Nanobody variants against a Microbulbifer DUF6795 domain-containing protein

Target, the DUF6795 domain-containing protein from Microbulbifer: MSLFTKDEVFLFSPVNGYLTYENSPTQNTSVKRVVECDGKTYEDITVTDSYGHFSFEPLTKLERNLLPKEFVSHQKIIVNHKGKDYLIWETVKRSEELNSELEGQKLDFECEITDEYKFIHMTFNSVGTNCKLKTQDS

Starting nanobody, numbered sequentially rather than by an antibody scheme: QLQLVESGGGLVQAGGSMRLSCAASGSSSTQTSGWHRQAPGKQRELVAAISSGETWYDDSVKGRFTISRDNTKNTVYLQMNSLKVEDTAVYYCARLAETGDEIRRYWGQGTQVTVSS

Predicted complex (target, then binder):
């Protein structure tokens, strides 16, 4: 890698999710992704399909390969269901690497909007969510 | 307005290969293109994405699928090798593009890929 090439950094890793309300899939439901990094706010919206599923492509930016600095990307995912906003995901991504939010695991969510919001403590960040995170079977 | 049209799907035997194409018209500033798939009764999932020359792959397809683009044709490709029955799905291309003051996601109509044993 050249000292003068820009590096692509991941502000928000790709997401695949499944959304329910009172245990029923929430079709055609607005899901907003919000990122704040380096004083800039970036937002995009997707809509759940007929099975309640949604996806976000990775959100990236090009970063100059310059002086060391702390990487911080503030992340939220907000669902608008029947006119009410529900925060289903919130964390601070502290590594430029793909999937660092969950220490290398994919962001695969199963979210019941009415579930209790709680914080999951990772090594370098805490994740606020009411989603079940798909991992190896327990 | 940005319009996406997929092509290239069909029936293929397990172990075979197939290339999907996603042609775009009316393009604007583009951040990321991606391929999603949805099997019957399953969630639509992102399987591959490409930005500025960087690529991402879901673990289930890494090493078998390759996303690429041809800027002269404004087309994104998904080369699928060593296909498995579990790859059977409708494949959708998607593109993030600036429209006015916001980023919007545009979808194609989808193309069926069926992998038989």
């Amino acid at each position: 890698m050249s000292l003068f090439t820009k590096d692509e950094v991941f502000l928000f890793s790709p997401v695949n999710g499944y959304l329910t309300y009172e245990n029923s899939p929430t079709q055609n439901t607005s899901v907003k992704r919000v990122v704040e990094c380096d004083g800039k706010t970036y937002e995009d919206i997707t809509v759940t399909d007929s099975y309640g599923h949604f996806s976000f492509e990775p959100l990236t930016k090009l970063e100059r390969n310059l002086l060391p600095k702390e990487f911080v990307s503030h992340q939220k995912i907000i669902v608008n269901h029947k006119g009410k906003d529900y925060l289903i995901w919130e964390t601070v991504k502290r590594s430029e690497e793909l999937n660092s939010e969950l220490e290398g695991q994919k962001l695969d969510f199963e979210c019941e909007i009415t579930d209790e919001y709680k914080f999951i403590h990772m090594t370098f960040n805490s994740v606020g969510t009411n989603c079940k995170l798909k991992t190896q079977d327990s | 307005q940005l319009q996406l049209v997929e092509s290239g799907g069909g029936l293929v035997q397990a172990g075979g290969s197939m290339r999907l194409s996603c042609a775009a018209s009316g393009s604007s500033s583009t951040q990321t293109s991606g391929w999603h798939r949805q099997a019957p009764g399953k969630q639509r999932e992102l399987v591959a994405a490409i930005s500025s020359g960087e690529t991402w792959y879901d673990d289930s397809v890494k090493g078998r699928f390759t996303i690429s683009r041809d800027n002269t044709k404004n087309t994104v490709y998904l080369q699928m090798n060593s296909l498995k029955v579990e790859d059977t799905a409708v494949y959708y291309c998607a593109r993030l593009a600036e429209t006015g003051d916001e980023i919007r996601r545009y979808w194609g109509q989808g193309t069926q890929v069926t992998v038989s044993s």

Nothing here is measured; all structures and effects on binding are a model's predictions.

Does A49V+S51R, in the binder's CDR2, leave binding intact?

Prediction: No, it impairs binding. Both replacements enlarge small side chains, and arginine adds a positive charge. Neither the starting design nor this variant can be placed reliably on the target, so contacts cannot explain the loss. The starting design remains the best design so far.

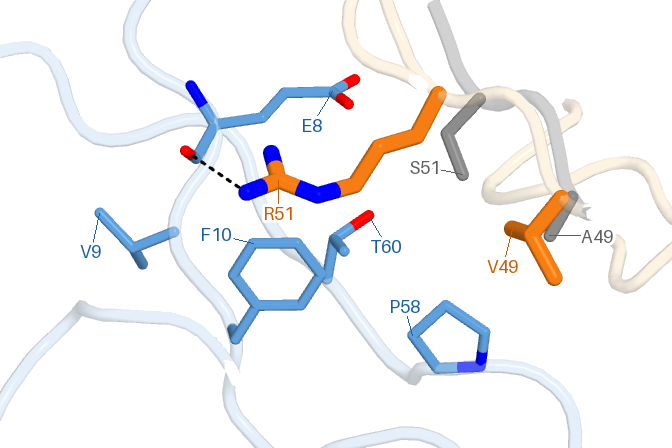
A49V+S51R with target E8, F10, P58 and T60, showing old side chains in gray, new ones in orange and target residues in blue. The close-ups each come from a single predicted structure, whose polar contacts are dashed; the description keeps to bonds found in a majority of the models.

Is R105Y, in the binder's CDR3, harmful or helpful?

Prediction: Harmful, apparently. A flexible, positive side chain gives way to a neutral aromatic ring. The charge may matter, but with the binding geometry uncertain before and after, no partner for it can be named. R105 stays.

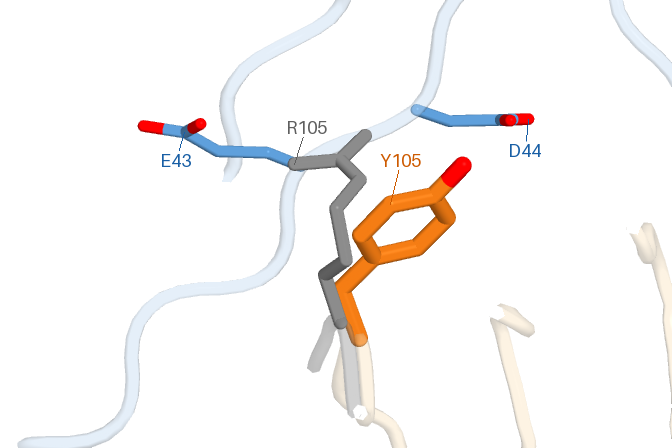
R105Y with target E43 and D44, the old binder overlaid on the new pose.

If we swap in W56Y, in CDR2, does the binder hold onto the target any differently?

Prediction: Yes, its hold weakens. Tyrosine keeps an aromatic ring but offers less surface than tryptophan. That could account for the loss, though neither design has a dependable pose to confirm it. The binder keeps W56.

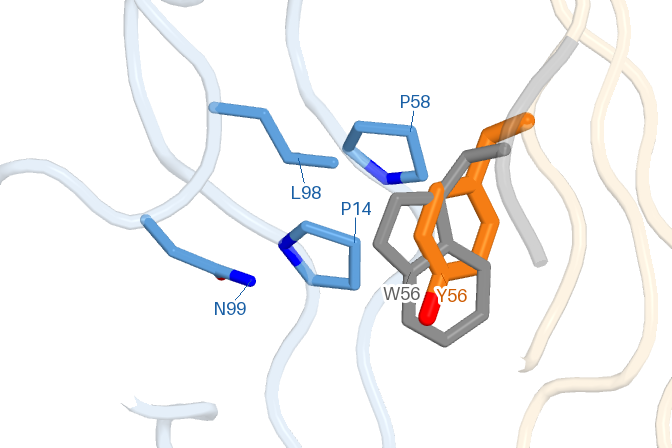
W56Y with target P14, P58, L98 and N99.

Does I103H, in the binder's CDR3, leave binding intact?

Prediction: No, binding suffers. A branched hydrocarbon becomes a more polar ring, so the position may prefer a hydrophobic side chain. The model settles on no clear interface for either design, and the replacement is dropped.

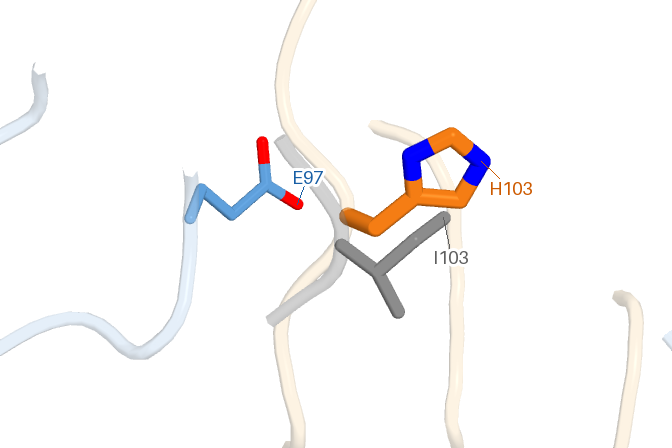
I103H with target E97, the old binder overlaid on the new pose.

Is L96K, in the binder's CDR3, harmful or helpful?

Prediction: Harmful, apparently. Lysine puts a charge where leucine is nonpolar, which would be costly if the site were buried. The placement of both designs is too uncertain to tell. L96 stays.

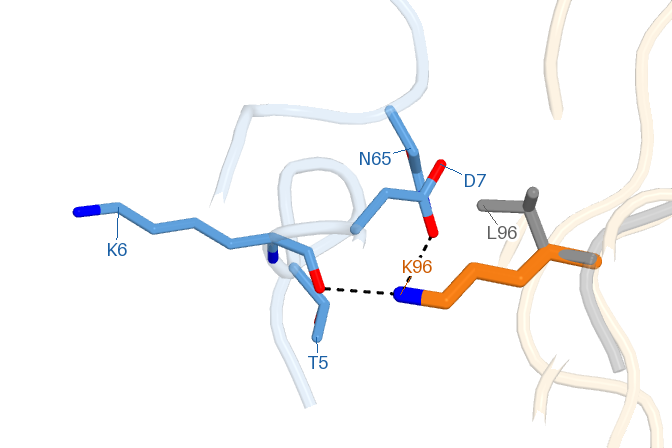
L96K with target T5, K6, D7 and N65, the old binder overlaid on the new pose.

If we swap in I103R, in CDR3, does the binder hold onto the target any differently?

Prediction: Yes, it holds less well. There are no trustworthy contacts to compare, but arginine and histidine both fall short of isoleucine, which fits a preference for a nonpolar side chain. The variant is set aside.

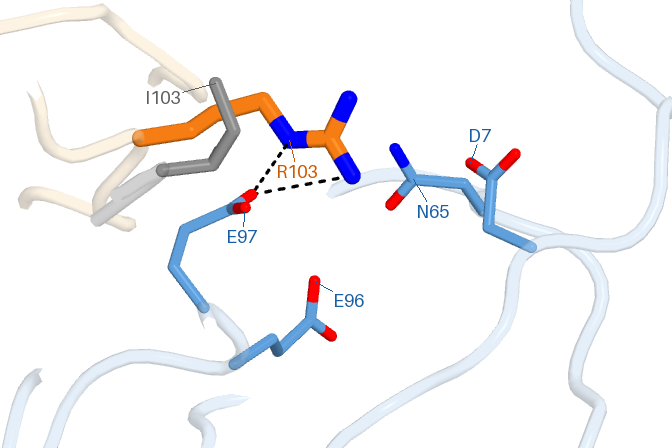
I103R with target D7, N65, E96 and E97, the old binder overlaid on the new pose.

Does R105N, in the binder's CDR3, leave binding intact?

Prediction: No, it impairs binding. Asparagine can form hydrogen bonds but lacks arginine's reach and charge. Polarity alone seems insufficient, although the complex remains unresolved. R105 is retained.

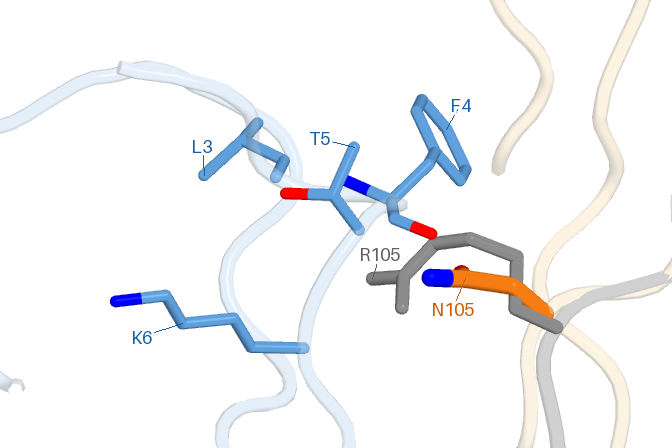
R105N with target L3, F4, T5 and K6, the old binder overlaid on the new pose.

Is W56I+R105K, spanning the binder's CDR2 and CDR3, harmful or helpful?

Prediction: Harmful, apparently. Isoleucine removes a broad aromatic face, while lysine keeps the positive charge but gives up arginine's forked hydrogen-bonding group. Either or both could be responsible, and no reliable structure separates them. Neither is kept.

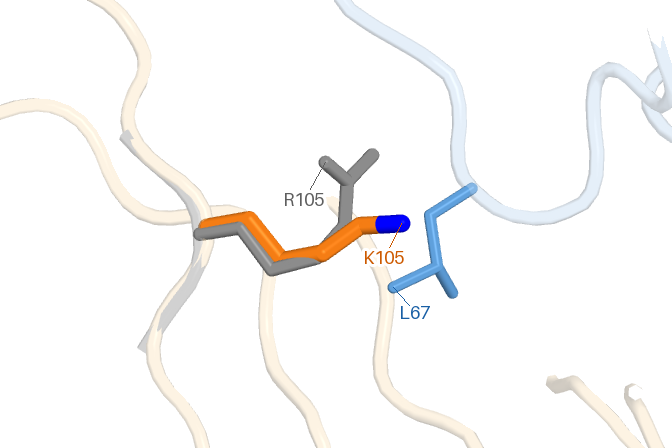
R105K with target L67, the old binder overlaid on the new pose.

If we swap in R105W, in CDR3, does the binder hold onto the target any differently?

Prediction: Yes, its grip loosens. Tryptophan, like tyrosine, is large and uncharged, so bulk appears to be no substitute for arginine. This inference rests on the outcomes alone, since the pose is still in doubt. R105 stays.

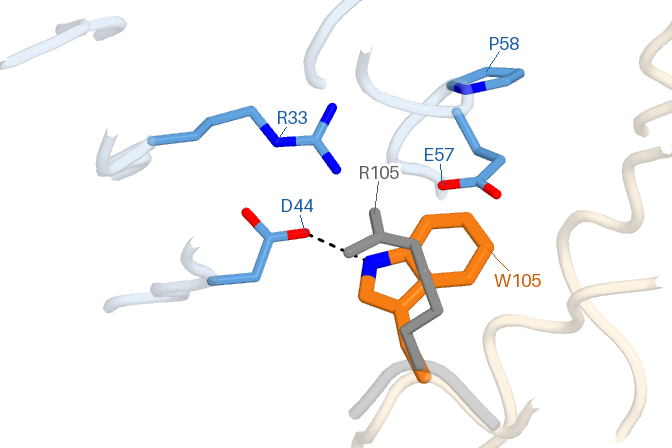
R105W with target R33, D44, E57 and P58, the old binder overlaid on the new pose.

Does R105S, in the binder's CDR3, leave binding intact?

Prediction: No, it weakens binding and is discarded. Serine removes most of the side chain, and again there is no credible interface to inspect. Small, polar and aromatic replacements all trail arginine, suggesting that its charge, its reach or both are useful.

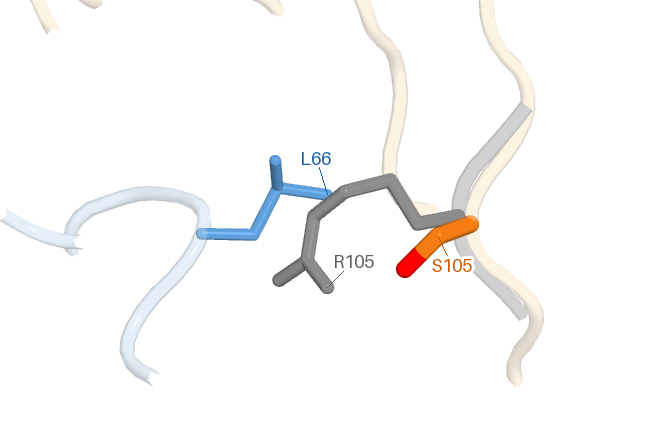
R105S with target L66, the old binder overlaid on the new pose.

Is G34N+D58Y, spanning the binder's CDR1 and CDR2, harmful or helpful?

Prediction: Harmful, apparently. Asparagine adds a side chain where glycine has none, and tyrosine replaces a small acid with a large ring. Their effects cannot be separated or traced to dependable contacts, and both are dropped.

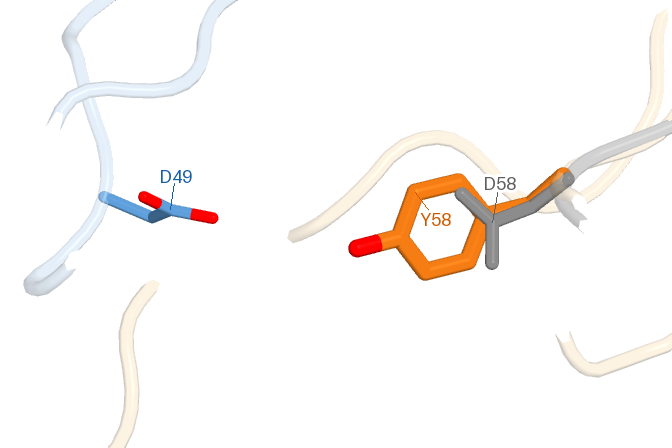
D58Y with target D49, the old binder overlaid on the new pose.

If we swap in Q31Y+W56Y, in CDR1 and CDR2, does the binder hold onto the target any differently?

Prediction: Yes, it holds less well. W56Y is unfavorable alone, and exchanging a flexible amide for a ring at binder position 31 does not rescue it. The pose stays uncertain, and the starting design is still the best design so far.

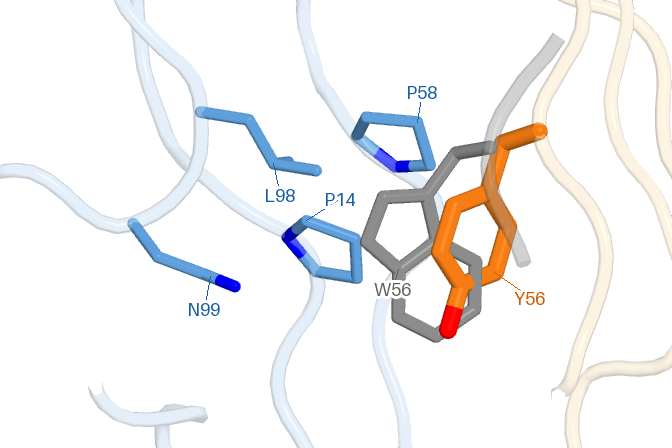
W56Y in the paired variant, with target P14, P58, L98 and N99.

Does S52R+E102K, spanning the binder's CDR2 and CDR3, leave binding intact?

Prediction: Yes, and it improves it greatly. The binder now takes up a well-defined position on the target. Its R52 hydrogen bonds through the backbone to target E8, lies against target E8 and L62, and forms another hydrogen bond with target T60. Binder K102 only grazes target E43.

Together the replacements make the binder more positive beside acidic target residues, which plausibly helps. R52 has the richer contacts, but removing binder E102 may also relieve repulsion from target E43, so neither replacement can take the credit alone. Both enter the best design so far.

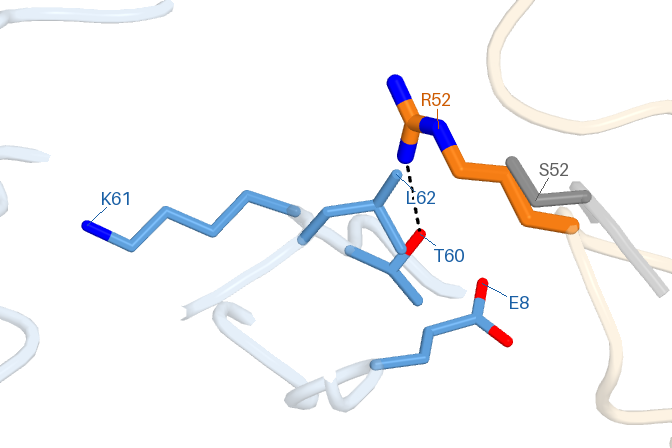
S52R with target E8, T60, K61 and L62.

Is I103L, in the binder's CDR3, harmful or helpful?

Prediction: Helpful, apparently. Binder I103 rests against target Y42, D44 and L59, and its backbone hydrogen bonds to that of target E43, in a strand. Leucine preserves this bond and the contacts with Y42 and D44, while trading L59 for packing against E43. Binder L96 also comes into contact with target D44.

Leucine is the same size as isoleucine but branches farther from the backbone, which may let CDR3 settle better along the strand. It also stays nonpolar, unlike the histidine and arginine tried earlier. I103L is carried forward.

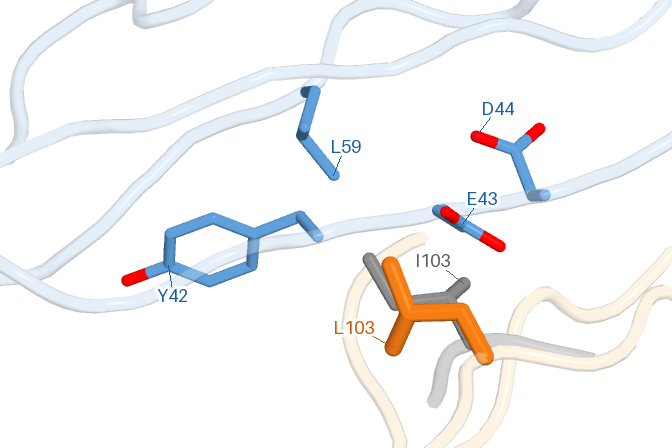
I103L with target Y42, E43, D44 and L59.

If we swap in A94S+L96V, both in CDR3, does the binder hold onto the target any differently?

Prediction: Yes, its hold weakens sharply. Beforehand, binder A94 just brushes target E57 and binder L96 sits against target D44; afterward, the model can no longer place the binder reliably. The shorter valine may fail to reach D44, or serine's hydroxyl may disturb the base of the loop. The pair does not reveal which matters, and neither is kept.

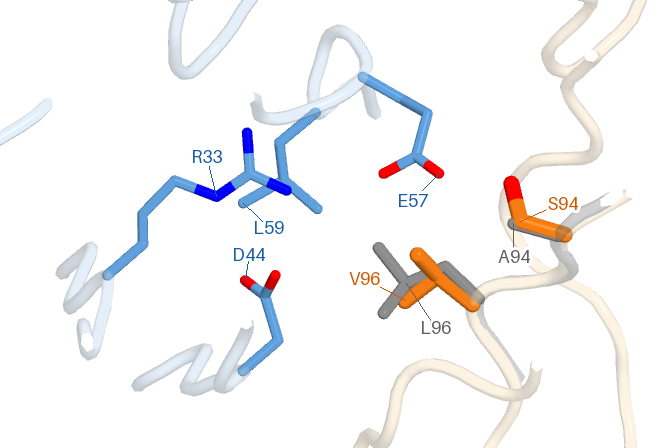
A94S+L96V with target R33, D44, E57 and L59, the variant overlaid on the earlier design's pose.

Does L103F, in the binder's CDR3, leave binding intact?

Prediction: No, it impairs binding severely. Leucine fits against target Y42, E43 and D44 and shares a backbone hydrogen bond with E43, whereas phenylalanine leaves no well-defined pose. Its rigid ring may be too bulky for such a close approach. Taken together, the variants here suggest that a medium-sized aliphatic side chain suits the site and that hydrophobicity alone is not enough. L103 stays.

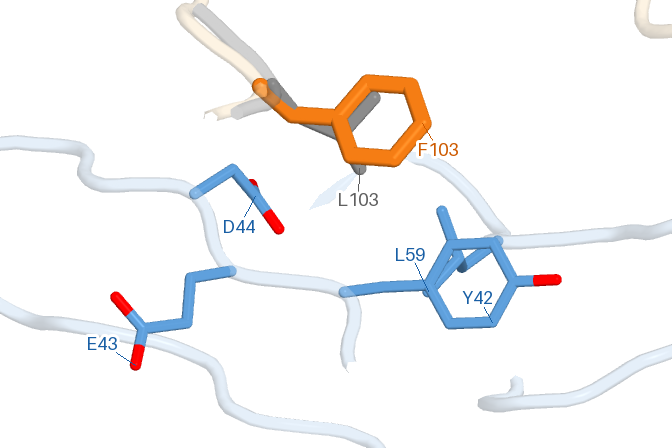
L103F with target Y42, E43, D44 and L59, the variant overlaid on the earlier design's pose.

Is E54R, in the binder's CDR2, harmful or helpful?

Prediction: Helpful, apparently. Binder E54 lies against target E8 and F10 and makes a backbone hydrogen bond to E8, but this brings two negative charges close together. Arginine keeps the packing and that bond, and adds a hydrogen bond to the backbone of E8. Farther off, the backbone of binder G41 gains a hydrogen bond to target Y51.

Relief of the repulsion, together with the added bonds, is the likely explanation. E54R joins the best design so far.

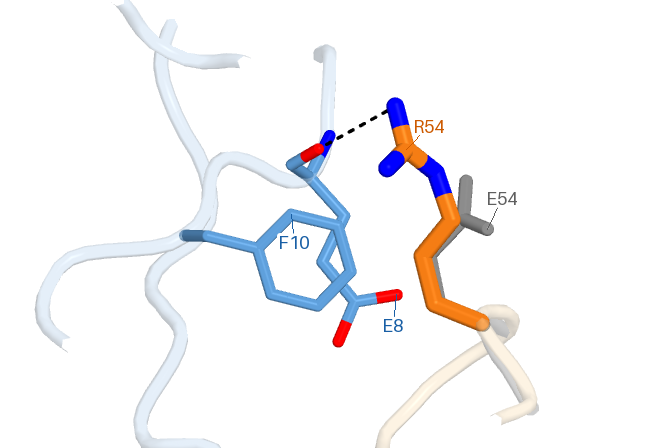
E54R with target E8 and F10.

If we swap in R54Y, in CDR2, does the binder hold onto the target any differently?

Prediction: Yes, it holds less well. Tyrosine retains the backbone hydrogen bond to target E8 and the contact with target F10, but loses both the packing against E8 and the bond to its backbone. The hydrogen bond from binder H36 to target S55 also disappears. Since tyrosine avoids the charge repulsion too, arginine seems to offer more than the absence of an acid. R54 stays.

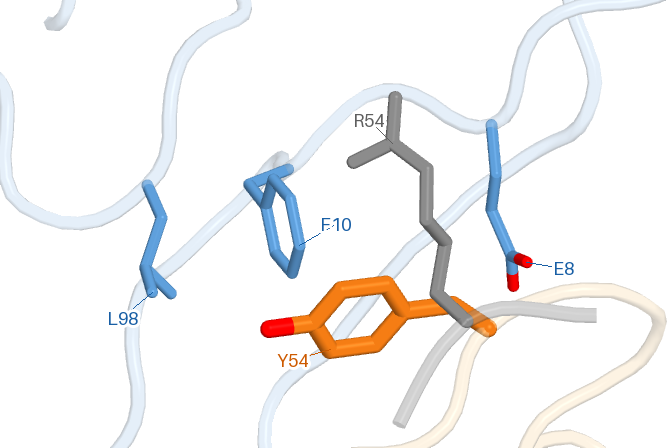
R54Y with target E8, F10 and L98.

The best design overall carries S52R+E54R+E102K+I103L. It is predicted to bind far better than the starting design, through a confidently modelled interface.

Its sequence: QLQLVESGGGLVQAGGSMRLSCAASGSSSTQTSGWHRQAPGKQRELVAAISRGRTWYDDSVKGRFTISRDNTKNTVYLQMNSLKVEDTAVYYCARLAETGDKLRRYWGQGTQVTVSS

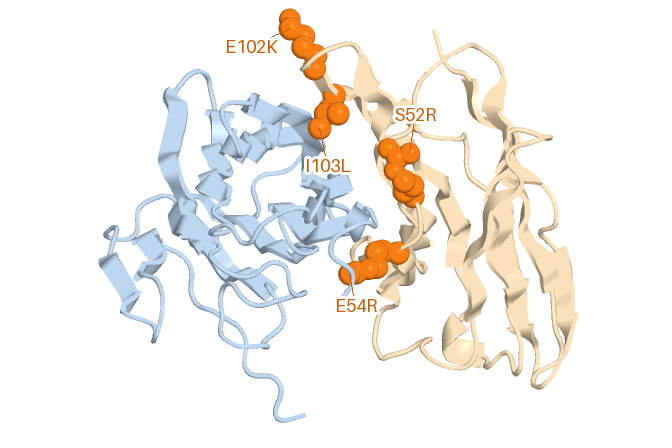
The whole final complex, with the target in pale blue, the binder in pale orange and the side chains that differ from the start as orange spheres.

Against this acid-rich site, the predictions favor long, positive side chains in CDR2. The backbones of binder R52, G53 and R54 all hydrogen bond to target E8, as does the side chain of binder S51, while R52 lies against target L62 and R54 against target F10. Binder W56 covers target P14 and L98, which may be why the smaller tyrosine does worse. Lysine at binder position 102 is supported only in combination with R52.

In CDR3, the predictions favor leucine at 103, whose backbone pairs with target E43, and leucine at 96, against target D44. They also favor arginine at 105. In the final model it forms salt bridges with target D44 and E57 and hydrogen bonds to the backbone of target I45, despite the nearby positive charge of target R33. No neutral replacement could make those salt bridges.

The modelled interface also draws on positions never varied alone. Binder Q31 and T32 meet the target stretch from E57 to T60. In the framework, binder H36 hydrogen bonds to target S55 and E57, binder G41, Q43 and R44 engage the target between V47 and H53, and binder D59 forms a salt bridge with target K106, so added positive charge is unlikely to suit every site.

The predictions argue against glutamate or tyrosine in place of binder R54, an aromatic or positive side chain at 103, lysine at 96, the A94S+L96V pair, and giving up either W56 or R105.